The target is coiled-coil-helix-coiled-coil-helix domain-containing protein 7.

Target sequence: MSRNVQRLRDHDTNPCLAETDASRQCMDDNNYRKDMCASYFLKYKNCRKFWHAIMIQRRRDDVKPNMPTADERENILKSIGGTPY

Starting antibody Fv, with VH and VL each numbered sequentially: VH: DVQLQESGPSLVKPSQTLSLTCSVTGDSITNNDWSWIRKFPGNRLEYMGYVEYDGSTYYNPSLKSRISITRDTSKNQYYLDLNSVTTEDTATYYCANYALEYWGQGTLVTVSA VL: DIVLTQSPATLSVTPGNSVSLSCRASQSIDVILHWYQQKSHESPRLLIKATGFLQSGIPSRFSGSGSGTDFTLSINSVETEDFGMYFCQQAYSTTRTFGGGTKLEIK

Backbone model:
């Protein structure tokens, strides 16, 4: 498998893959009309905001890896009752 | 919509077991994890513990020897048992989902001789 | 246990003015800090998840900020329905804890 394909879809480093895919699917389904997909873009933006804030604070606290792994993210989301975004 | 309702006695004598029921409507209790919380006079809140969708439990260490949280999936209910109560257990008891998004109305339980 | 210290204990405000409520944690809890409102004889109501994510149905005059150990709930232009108790709560550790609360009352 190509290194580039693995990097694009790495679940351990990209916490917002599902939100990215959902936004792309919405645009594909609606002839790339942005106004039809505003809720998906907002969800993606908030996903990025949330996980970036966690990554930055983990960096301040010297917690490695700074971006939580897929398993760690699952535990965090469980503790807060699902995605806040 | 998911709704929670506590039920049980409002008065319990010291050394007895406090037993409460949380009735859940609007979803199956197997689709979530469920908590008990209490609020003492003076507005202090204490997280008591939870039961997971598969029956596994977590209890606050301060209560571990006295607390039991169980469920009955056929009745869509879960339960709190708190053994050997004292007047210090007088509080309003709430049931809630694990994430503390949905709360019952709360039930005041007084422990008094 | 992670101790959450809320200040001030009581905050008197004239409706229309803005306020900030503080919650400080005894250790870093990253951003895993929630805010609740509780009015007399009611259950707690979740306002904000994870520091800054406003819950559905909560007015936009509420906002939250912070990270690590210092967190703030802000209310722009306080309305009469906003008076009551406010609690912070951390879900960073398995043993969840609440702050002691801030009473928001009319001046």
């Amino acid at each position: 498998m190509s290194r580039n394909v693995q990097r694009l879809r790495d679940h351990d480093t990209n916490p917002c893959l599902a939100e990215t895919d959902a936004s792309r699917q919405c645009m594909d389904d609606n002839n790339y009309r942005k106004d039809m997909c505003a809720s998906y873009f907002l969800k993606y933006k908030n996903c990025r905001k949330f996980w970036h804030a966690i990554m930055i604070q983990r960096r301040r606290d010297d917690v490695k890896p700074n971006m939580p792994t897929a398993d760690e993210r699952e535990n965090i989301l469980k503790s807060i009752g699902g995605t806040p975004y | 919509d998911v709704q929670l309702q506590e039920s049980g006695p409002s008065l319990v004598k010291p050394s007895q077991t406090l037993s409460l029921t949380c009735s859940v409507t609007g979803d199956s209790i197997t689709n979530n994890d469920w908590s008990w919380i209490r609020k003492f006079p003076g507005n202090r809140l204490e997280y008591m513990g939870y039961v997971e969708y598969d029956g596994s439990t977590y209890y606050n260490p301060s209560l571990k020897s006295r607390i039991s949280i169980t469920r009955d999936t056929s009745k869509n209910q879960y339960y709190l048992d708190l053994n050997s109560v004292t007047t210090e257990d007088t509080a309003t008891y709430y049931c809630a989902n694990y994430a503390l998004e949905y709360w019952g109305q709360g039930t005041l339980v007084t422990v008094s001789a | 246990d992670i101790v959450l210290t809320q200040s001030p204990a009581t905050l008197s405000v004239t409706p229309g003015n803005s306020v900030s409520l503080s919650c400080r944690a005894s250790q870093s809890i990253d951003v895993i800090l929630h805010w609740y409102q509780q009015k007399s004889h009611e259950s707690p109501r979740l306002l904000i998840k994870a520091t800054g994510f406003l819950q559905s149905g909560i007015p936009s005059r509420f906002s939250g900020s912070g990270s690590g150990t210092d967190f703030t709930l802000s209310i722009n232009s306080v309305e009469t329905e906003d008076f009551g108790m406010y609690f912070c709560q951390q879900a960073y550790s398995t043993t969840r804890t609440f702050g002691g609360g801030t009473k928001l009352e009319i001046k």

All structures and binding outcomes here are computed predictions, not measurements.

## VL Ala91→Val

VL Ala91, in CDR-L3, only grazes target Ser79. Does swapping it for valine strengthen or weaken the complex?

Prediction: Strengthens it, and this variant becomes the best design so far. Val91 rests against target Ser79 and Ile80, and its backbone hydrogen-bonds to Ser79. VH Tyr98 and VL Ala50 pick up target Gly81 and Pro84, respectively. The branched side chain probably fills a gap, outweighing the loss of VH Asp33's salt bridge to target Lys78 and VL Lys49's hydrogen bond to target Ile80.

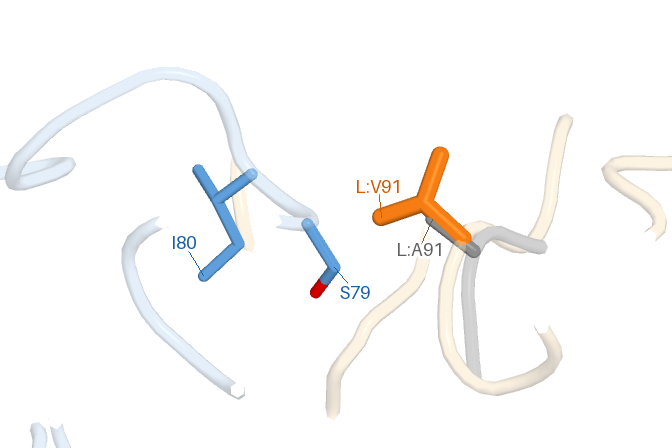
VL Ala91→Val beside target Ser79 and Ile80, with the old side chain gray, the new one orange and target residues blue. Throughout, dashed lines are the polar contacts of just the one model drawn; the text counts only contacts that most of the models share.

## VL Ser28→Tyr

VL Ser28, in CDR-L1, hydrogen-bonds to target Asp61. With tyrosine here, how does binding compare with the best design so far?

Prediction: It binds far worse. No reliable pose emerges. Tyrosine also has a hydroxyl, but carries it on a long, rigid ring that probably cannot reproduce serine's close approach.

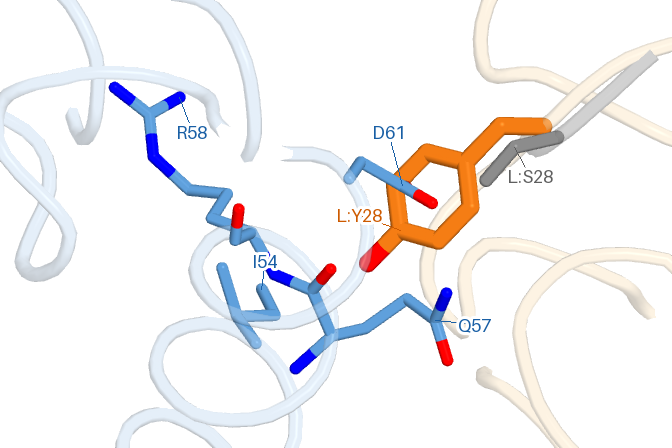
VL Ser28→Tyr laid onto the earlier design's pose, with target Ile54, Gln57, Arg58 and Asp61.

## VL Phe53→Thr

VL Phe53, in CDR-L2, nestles among target Asn46, Lys49, Phe50, Pro84 and Tyr85. Is a swap to threonine harmful or helpful?

Prediction: Very harmful, apparently. The binder's placement becomes uncertain. Phenylalanine spans a target helix and the C-terminal loop, and small, polar threonine likely covers too little of that surface.

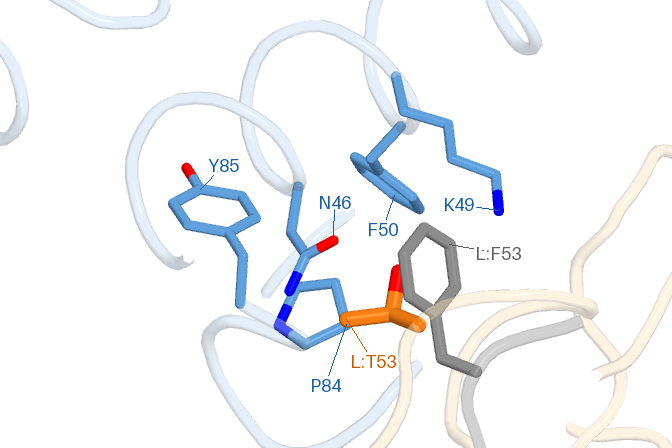
VL Phe53→Thr with target Asn46, Lys49, Phe50, Pro84 and Tyr85.

## VL Asp30→Ala

VL Asp30, in CDR-L1, lies against target Ile54 and Gln57. Is there any binding benefit from alanine?

Prediction: None. It is a serious liability, and the complex has no dependable pose. A methyl group probably lacks the reach and polarity that this stretch of target helix favors.

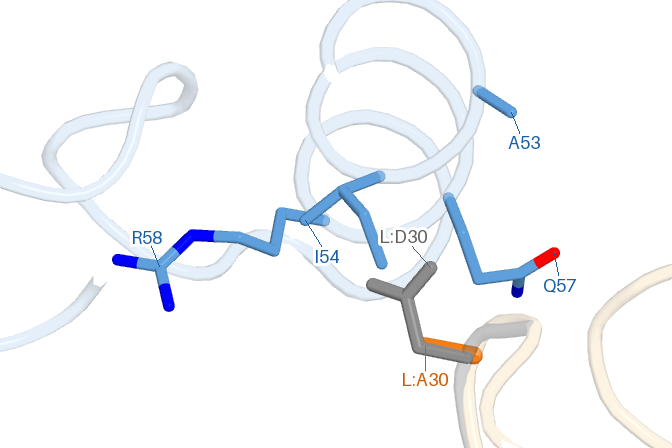
VL Asp30→Ala with target Ala53, Ile54, Gln57 and Arg58.

## VL Ser28→Ala

Alanine removes the hydroxyl that links VL Ser28 to target Asp61. Is this variant a stronger or weaker binder than the best design so far?

Prediction: Much weaker. Ala28 makes no consistent contact, and VL Asp30 slips off target Ile54. Small size alone seems insufficient, as the hydrogen bond likely helps position the loop.

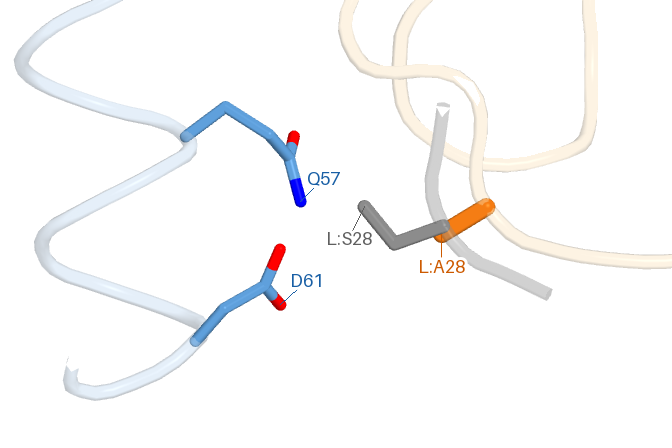
VL Ser28→Ala with target Gln57 and Asp61.

## VL Ser28→Asn

Asparagine puts an amide in place of the VL Ser28 hydroxyl that bonds to target Asp61. Is binding preserved?

Prediction: No, it is greatly reduced. Asn28 does hydrogen-bond to target Asp61 and also touches Gln57. However, VL Asp30 loses target Ile54, and the VL Gly68 backbone loses its hydrogen bond to target Gln57. Making the same bond with a larger side chain may push the neighbors out of place.

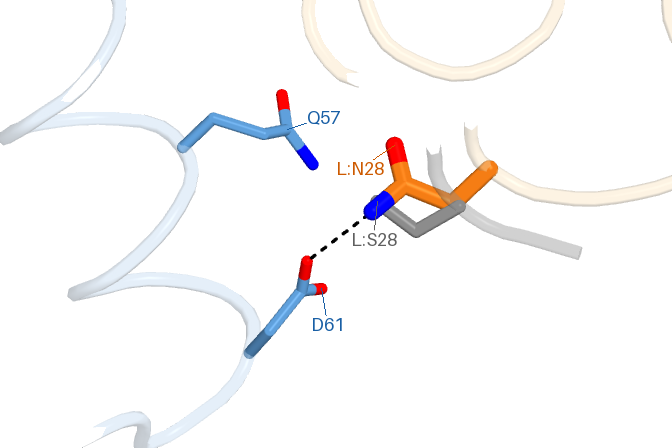
VL Ser28→Asn with target Gln57 and Asp61.

## VL Ser28→Arg

Arginine brings a positive charge to where VL Ser28 meets target Asp61. Does this strengthen or weaken the complex?

Prediction: Weakens it sharply. Arg28 forms a salt bridge with target Asp61 but also approaches the positive target Arg60. VL His34 gains a hydrogen bond to the target Ile80 backbone, while VL Asp30 loses target Ile54 and VL Ser67 loses its bond to target Gln57. Extra length and repulsion probably cost more than the bridge returns.

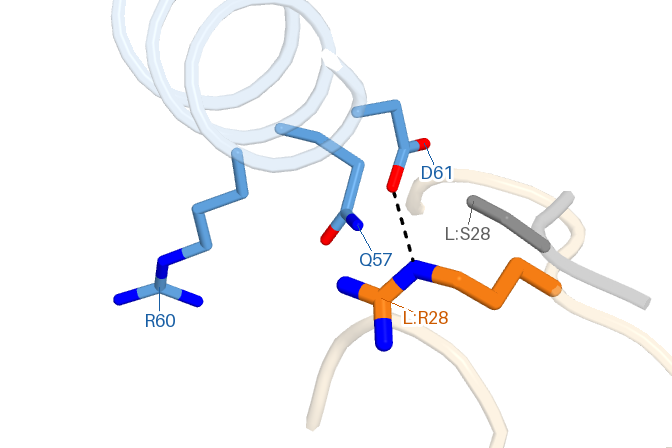
VL Ser28→Arg with target Gln57, Arg60 and Asp61.

## VL His34→Tyr

VL His34, in CDR-L1, leans on target Ile80. With tyrosine instead, how does binding compare with the best design so far?

Prediction: It binds far worse. Tyr34 hydrogen-bonds to the target Ile80 backbone, and VL Val31 reaches target Ala53. But VL Val91 and Arg96 both lose their hydrogen bonds to target Ser79, and VL Asp30 leaves target Ile54. The larger ring may lever CDR-L3 away from the target.

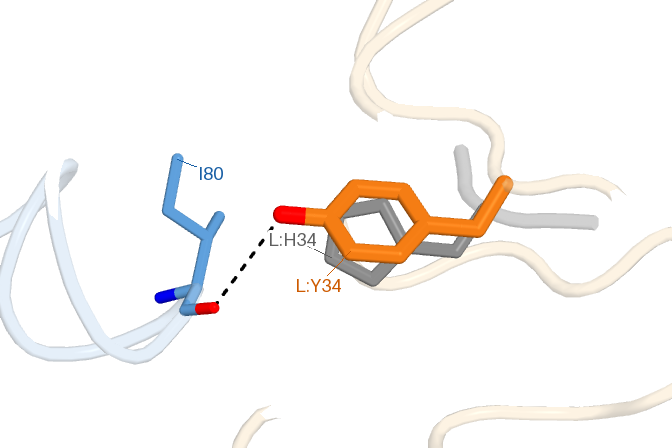
VL His34→Tyr with target Ile80.

## VL Arg96→His

VL Arg96, in CDR-L3, hydrogen-bonds to the backbone of target Ser79. Is histidine harmful or helpful?

Prediction: Neither, apparently, and the swap is not kept. The shorter His96 has no lasting contact with the target, suggesting that arginine's bond contributes little by itself.

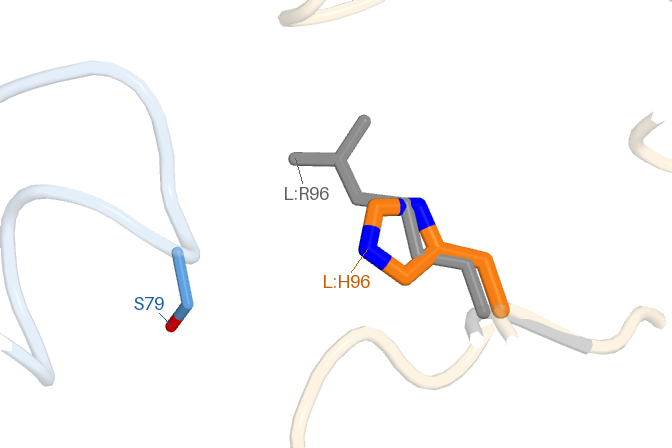
VL Arg96→His with target Ser79.

## VL Phe53→Leu

Leucine offers an aliphatic replacement for the VL Phe53 ring, which touches target Asn46, Lys49, Phe50, Pro84 and Tyr85. Does binding benefit?

Prediction: No, it suffers badly. The binder cannot be placed with confidence. Taken with threonine, this suggests that the site needs a broad aromatic face, beyond hydrophobicity alone.

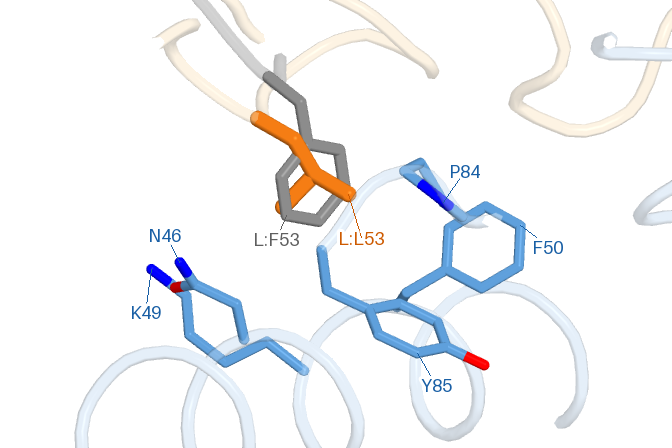
VL Phe53→Leu with target Asn46, Lys49, Phe50, Pro84 and Tyr85.

## VH Ala99→Gly

VH Ala99, in CDR-H3, sits against target Gly81. Is the glycine variant a stronger or weaker binder than the best design so far?

Prediction: Neither. It is about on par and is not carried forward. Gly99 merely brushes target Gly81, while VL His34 and Lys49 gain hydrogen bonds to the backbones of target Ile80 and Gly81, respectively. These may offset the missing methyl group.

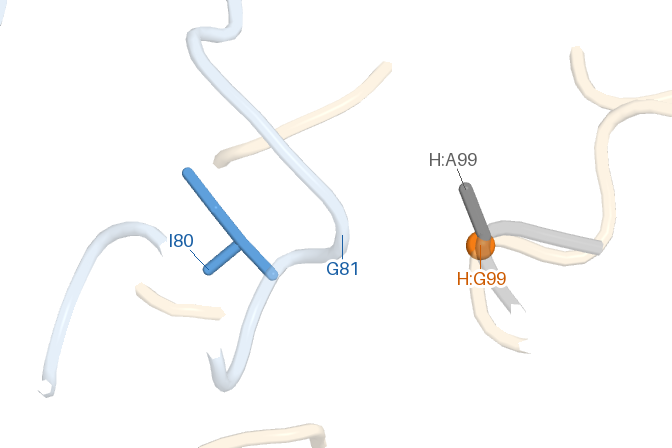
VH Ala99→Gly with target Ile80 and Gly81.

## VL Asp30→Glu

VL Asp30 contacts target Ile54 and Gln57. Is binding preserved when glutamate lengthens it by one carbon?

Prediction: Preserved and improved. This swap joins VL Val91 in the best design so far. Glu30 trades target Ile54 for Arg58, with which it forms a salt bridge, and still lies against Gln57. VL Val31 also gains target Ala53. The extra length probably delivers the negative charge to a partner that aspartate falls short of, and alanine offers neither length nor charge.

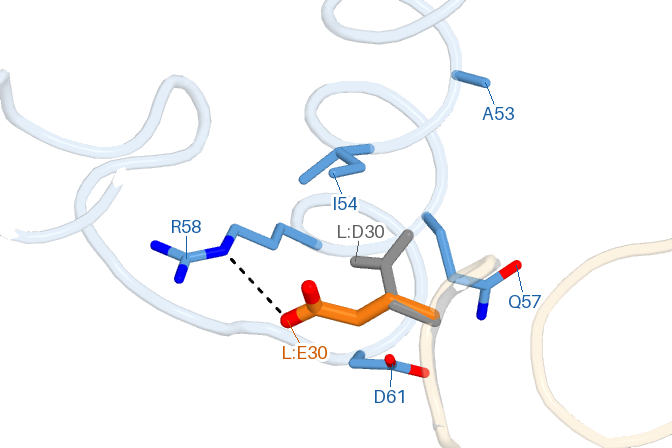
VL Asp30→Glu with target Ala53, Ile54, Gln57, Arg58 and Asp61.

## VH Ala99→Gly with VL Glu30

In the updated design, VH Ala99 still touches target Gly81. Does glycine now strengthen or weaken the complex?

Prediction: Does neither, so alanine stays. Gly99 again makes only glancing contact. VL His34 hydrogen-bonds to the target Ile80 backbone and VL Lys49 to the backbones of both Ile80 and Gly81, while VL Ile32 loses target Phe50. The changes seem to balance out.

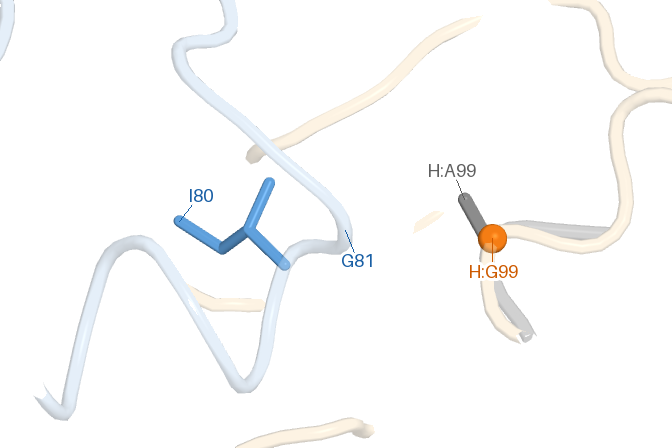
VH Ala99→Gly in the VL Glu30 design, with target Ile80 and Gly81.

## VL Ala50→Ile

VL Ala50, in CDR-L2, tucks against target Phe50 and Pro84. With isoleucine here, how does binding compare with the best design so far?

Prediction: It binds far worse. No trustworthy arrangement of the complex appears. The surroundings are hydrophobic, but alanine likely fills the available space already, leaving no room for a branched chain.

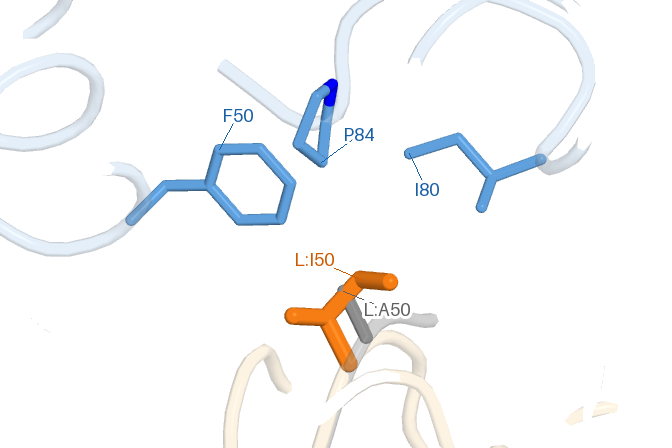
VL Ala50→Ile with target Phe50, Ile80 and Pro84.

## VL Phe53→Glu

Glutamate places a negative charge where VL Phe53 meets target Asn46, Lys49, Phe50, Pro84 and Tyr85. Is that harmful or helpful?

Prediction: Very harmful, apparently. The pose is again uncertain. Although target Lys49 could offer a charge partner, glutamate lacks the ring, as threonine and leucine do, and probably suits the nonpolar surface poorly.

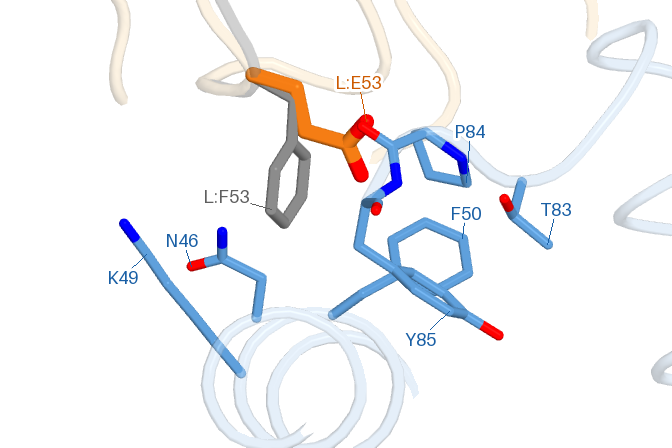
VL Phe53→Glu laid onto the earlier design's pose, with target Asn46, Lys49, Phe50, Thr83, Pro84 and Tyr85.

## VH Tyr98→Met

VH Tyr98, in CDR-H3, covers target Ser79 and Gly81. Is there any binding benefit from methionine?

Prediction: No benefit and no harm, so tyrosine stays. Met98 settles against target Lys78 instead. VH Ala99 loses target Gly81, and VL Lys49 gains a hydrogen bond to the target Ile80 backbone. This part of the interface seems able to rearrange without an aromatic ring.

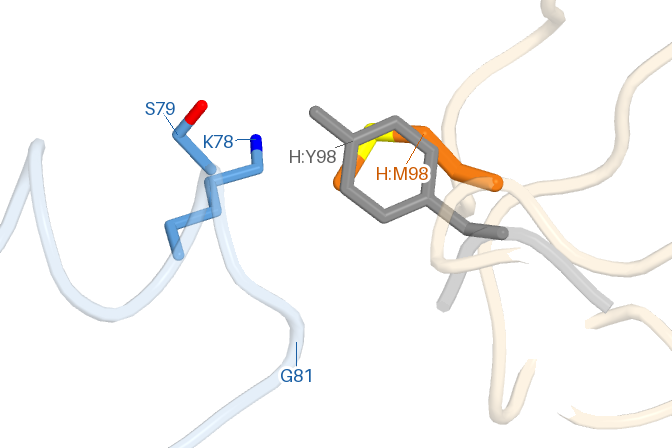
VH Tyr98→Met with target Lys78, Ser79 and Gly81.

## VL Ser28→Asp

Aspartate gives a negative charge to VL position 28, where serine hydrogen-bonds to target Asp61. Is this variant a stronger or weaker binder than the best design so far?

Prediction: Much weaker. Asp28 hydrogen-bonds to target Gln57 but sits near the equally negative Asp61. VL Glu30 loses target Arg58, salt bridge included, and VL Val31 loses target Phe50. Repulsion likely adds to the poor fit that other side chains larger than serine seem to have here.

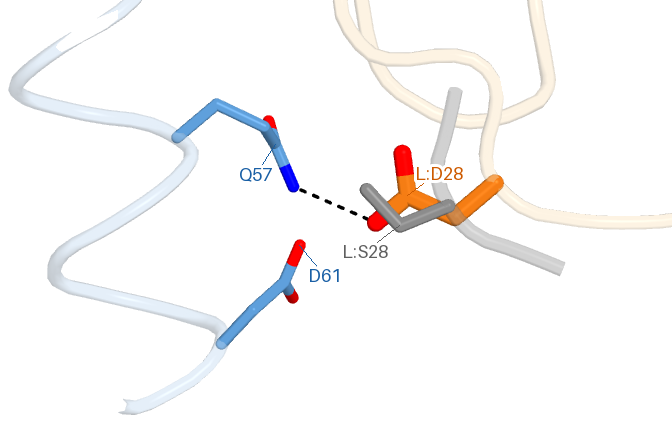
VL Ser28→Asp with target Gln57 and Asp61.

## VL Val91→Ile

VL Val91 presses on target Ile80 and hydrogen-bonds to Ser79 through its own backbone. Is binding preserved with isoleucine, which is one carbon larger?

Prediction: No, it is greatly reduced. Ile91 touches target Ser79 but loses both the hydrogen bond and the Ile80 contact. VL Ile32 also leaves target Ile80, although VL Lys49 gains a bond to that residue's backbone. The space seems underfilled by alanine and overfilled by isoleucine.

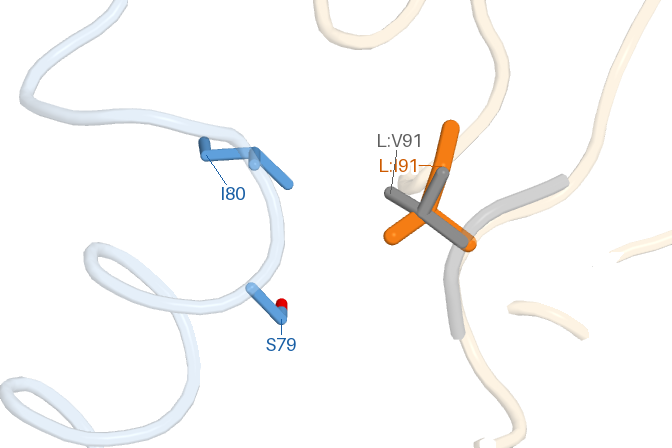
VL Val91→Ile with target Ser79 and Ile80.

## What this target wants

The best design overall carries VL Ala91→Val and VL Asp30→Glu. It has a confidently modelled interface and is predicted to bind far better than the starting antibody.

Final sequence: VH: DVQLQESGPSLVKPSQTLSLTCSVTGDSITNNDWSWIRKFPGNRLEYMGYVEYDGSTYYNPSLKSRISITRDTSKNQYYLDLNSVTTEDTATYYCANYALEYWGQGTLVTVSA VL: DIVLTQSPATLSVTPGNSVSLSCRASQSIEVILHWYQQKSHESPRLLIKATGFLQSGIPSRFSGSGSGTDFTLSINSVETEDFGMYFCQQVYSTTRTFGGGTKLEIK

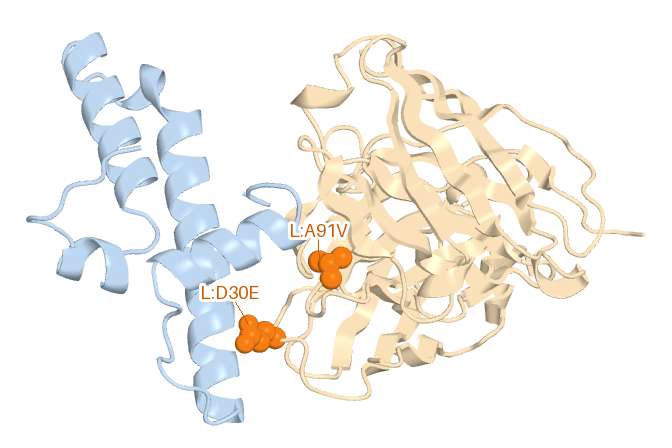
The whole final complex, with the target pale blue, the binder pale orange and the side chains that differ from the start as orange spheres.

The predictions favor an interface carried mainly by VL. They call for a phenylalanine ring at VL 53, spanning target Phe50 and the Pro84–Tyr85 loop, with a small alanine nearby at VL 50. Around target Ser79 and Ile80, they favor valine at VL 91 and histidine at VL 34, supported by VL Ile32.

At the polar end of the site, they favor serine at VL 28 to hydrogen-bond with target Asp61, and glutamate at VL 30 to reach target Arg58. VL Ser67 and Gly68 hold target Gln57, and VH Glu52 forms a salt bridge with target Lys78, though no swap tests these three. VL 96, VH 98 and VH 99 appear more forgiving, at least toward the few swaps tried.

The predictions argue against removing the VL 53 ring, trimming VL 30 to alanine, replacing VL Ser28, or adding further bulk at VL 34, 50 or 91. A new hydrogen bond or salt bridge is not expected to pay off when it displaces the contacts around it.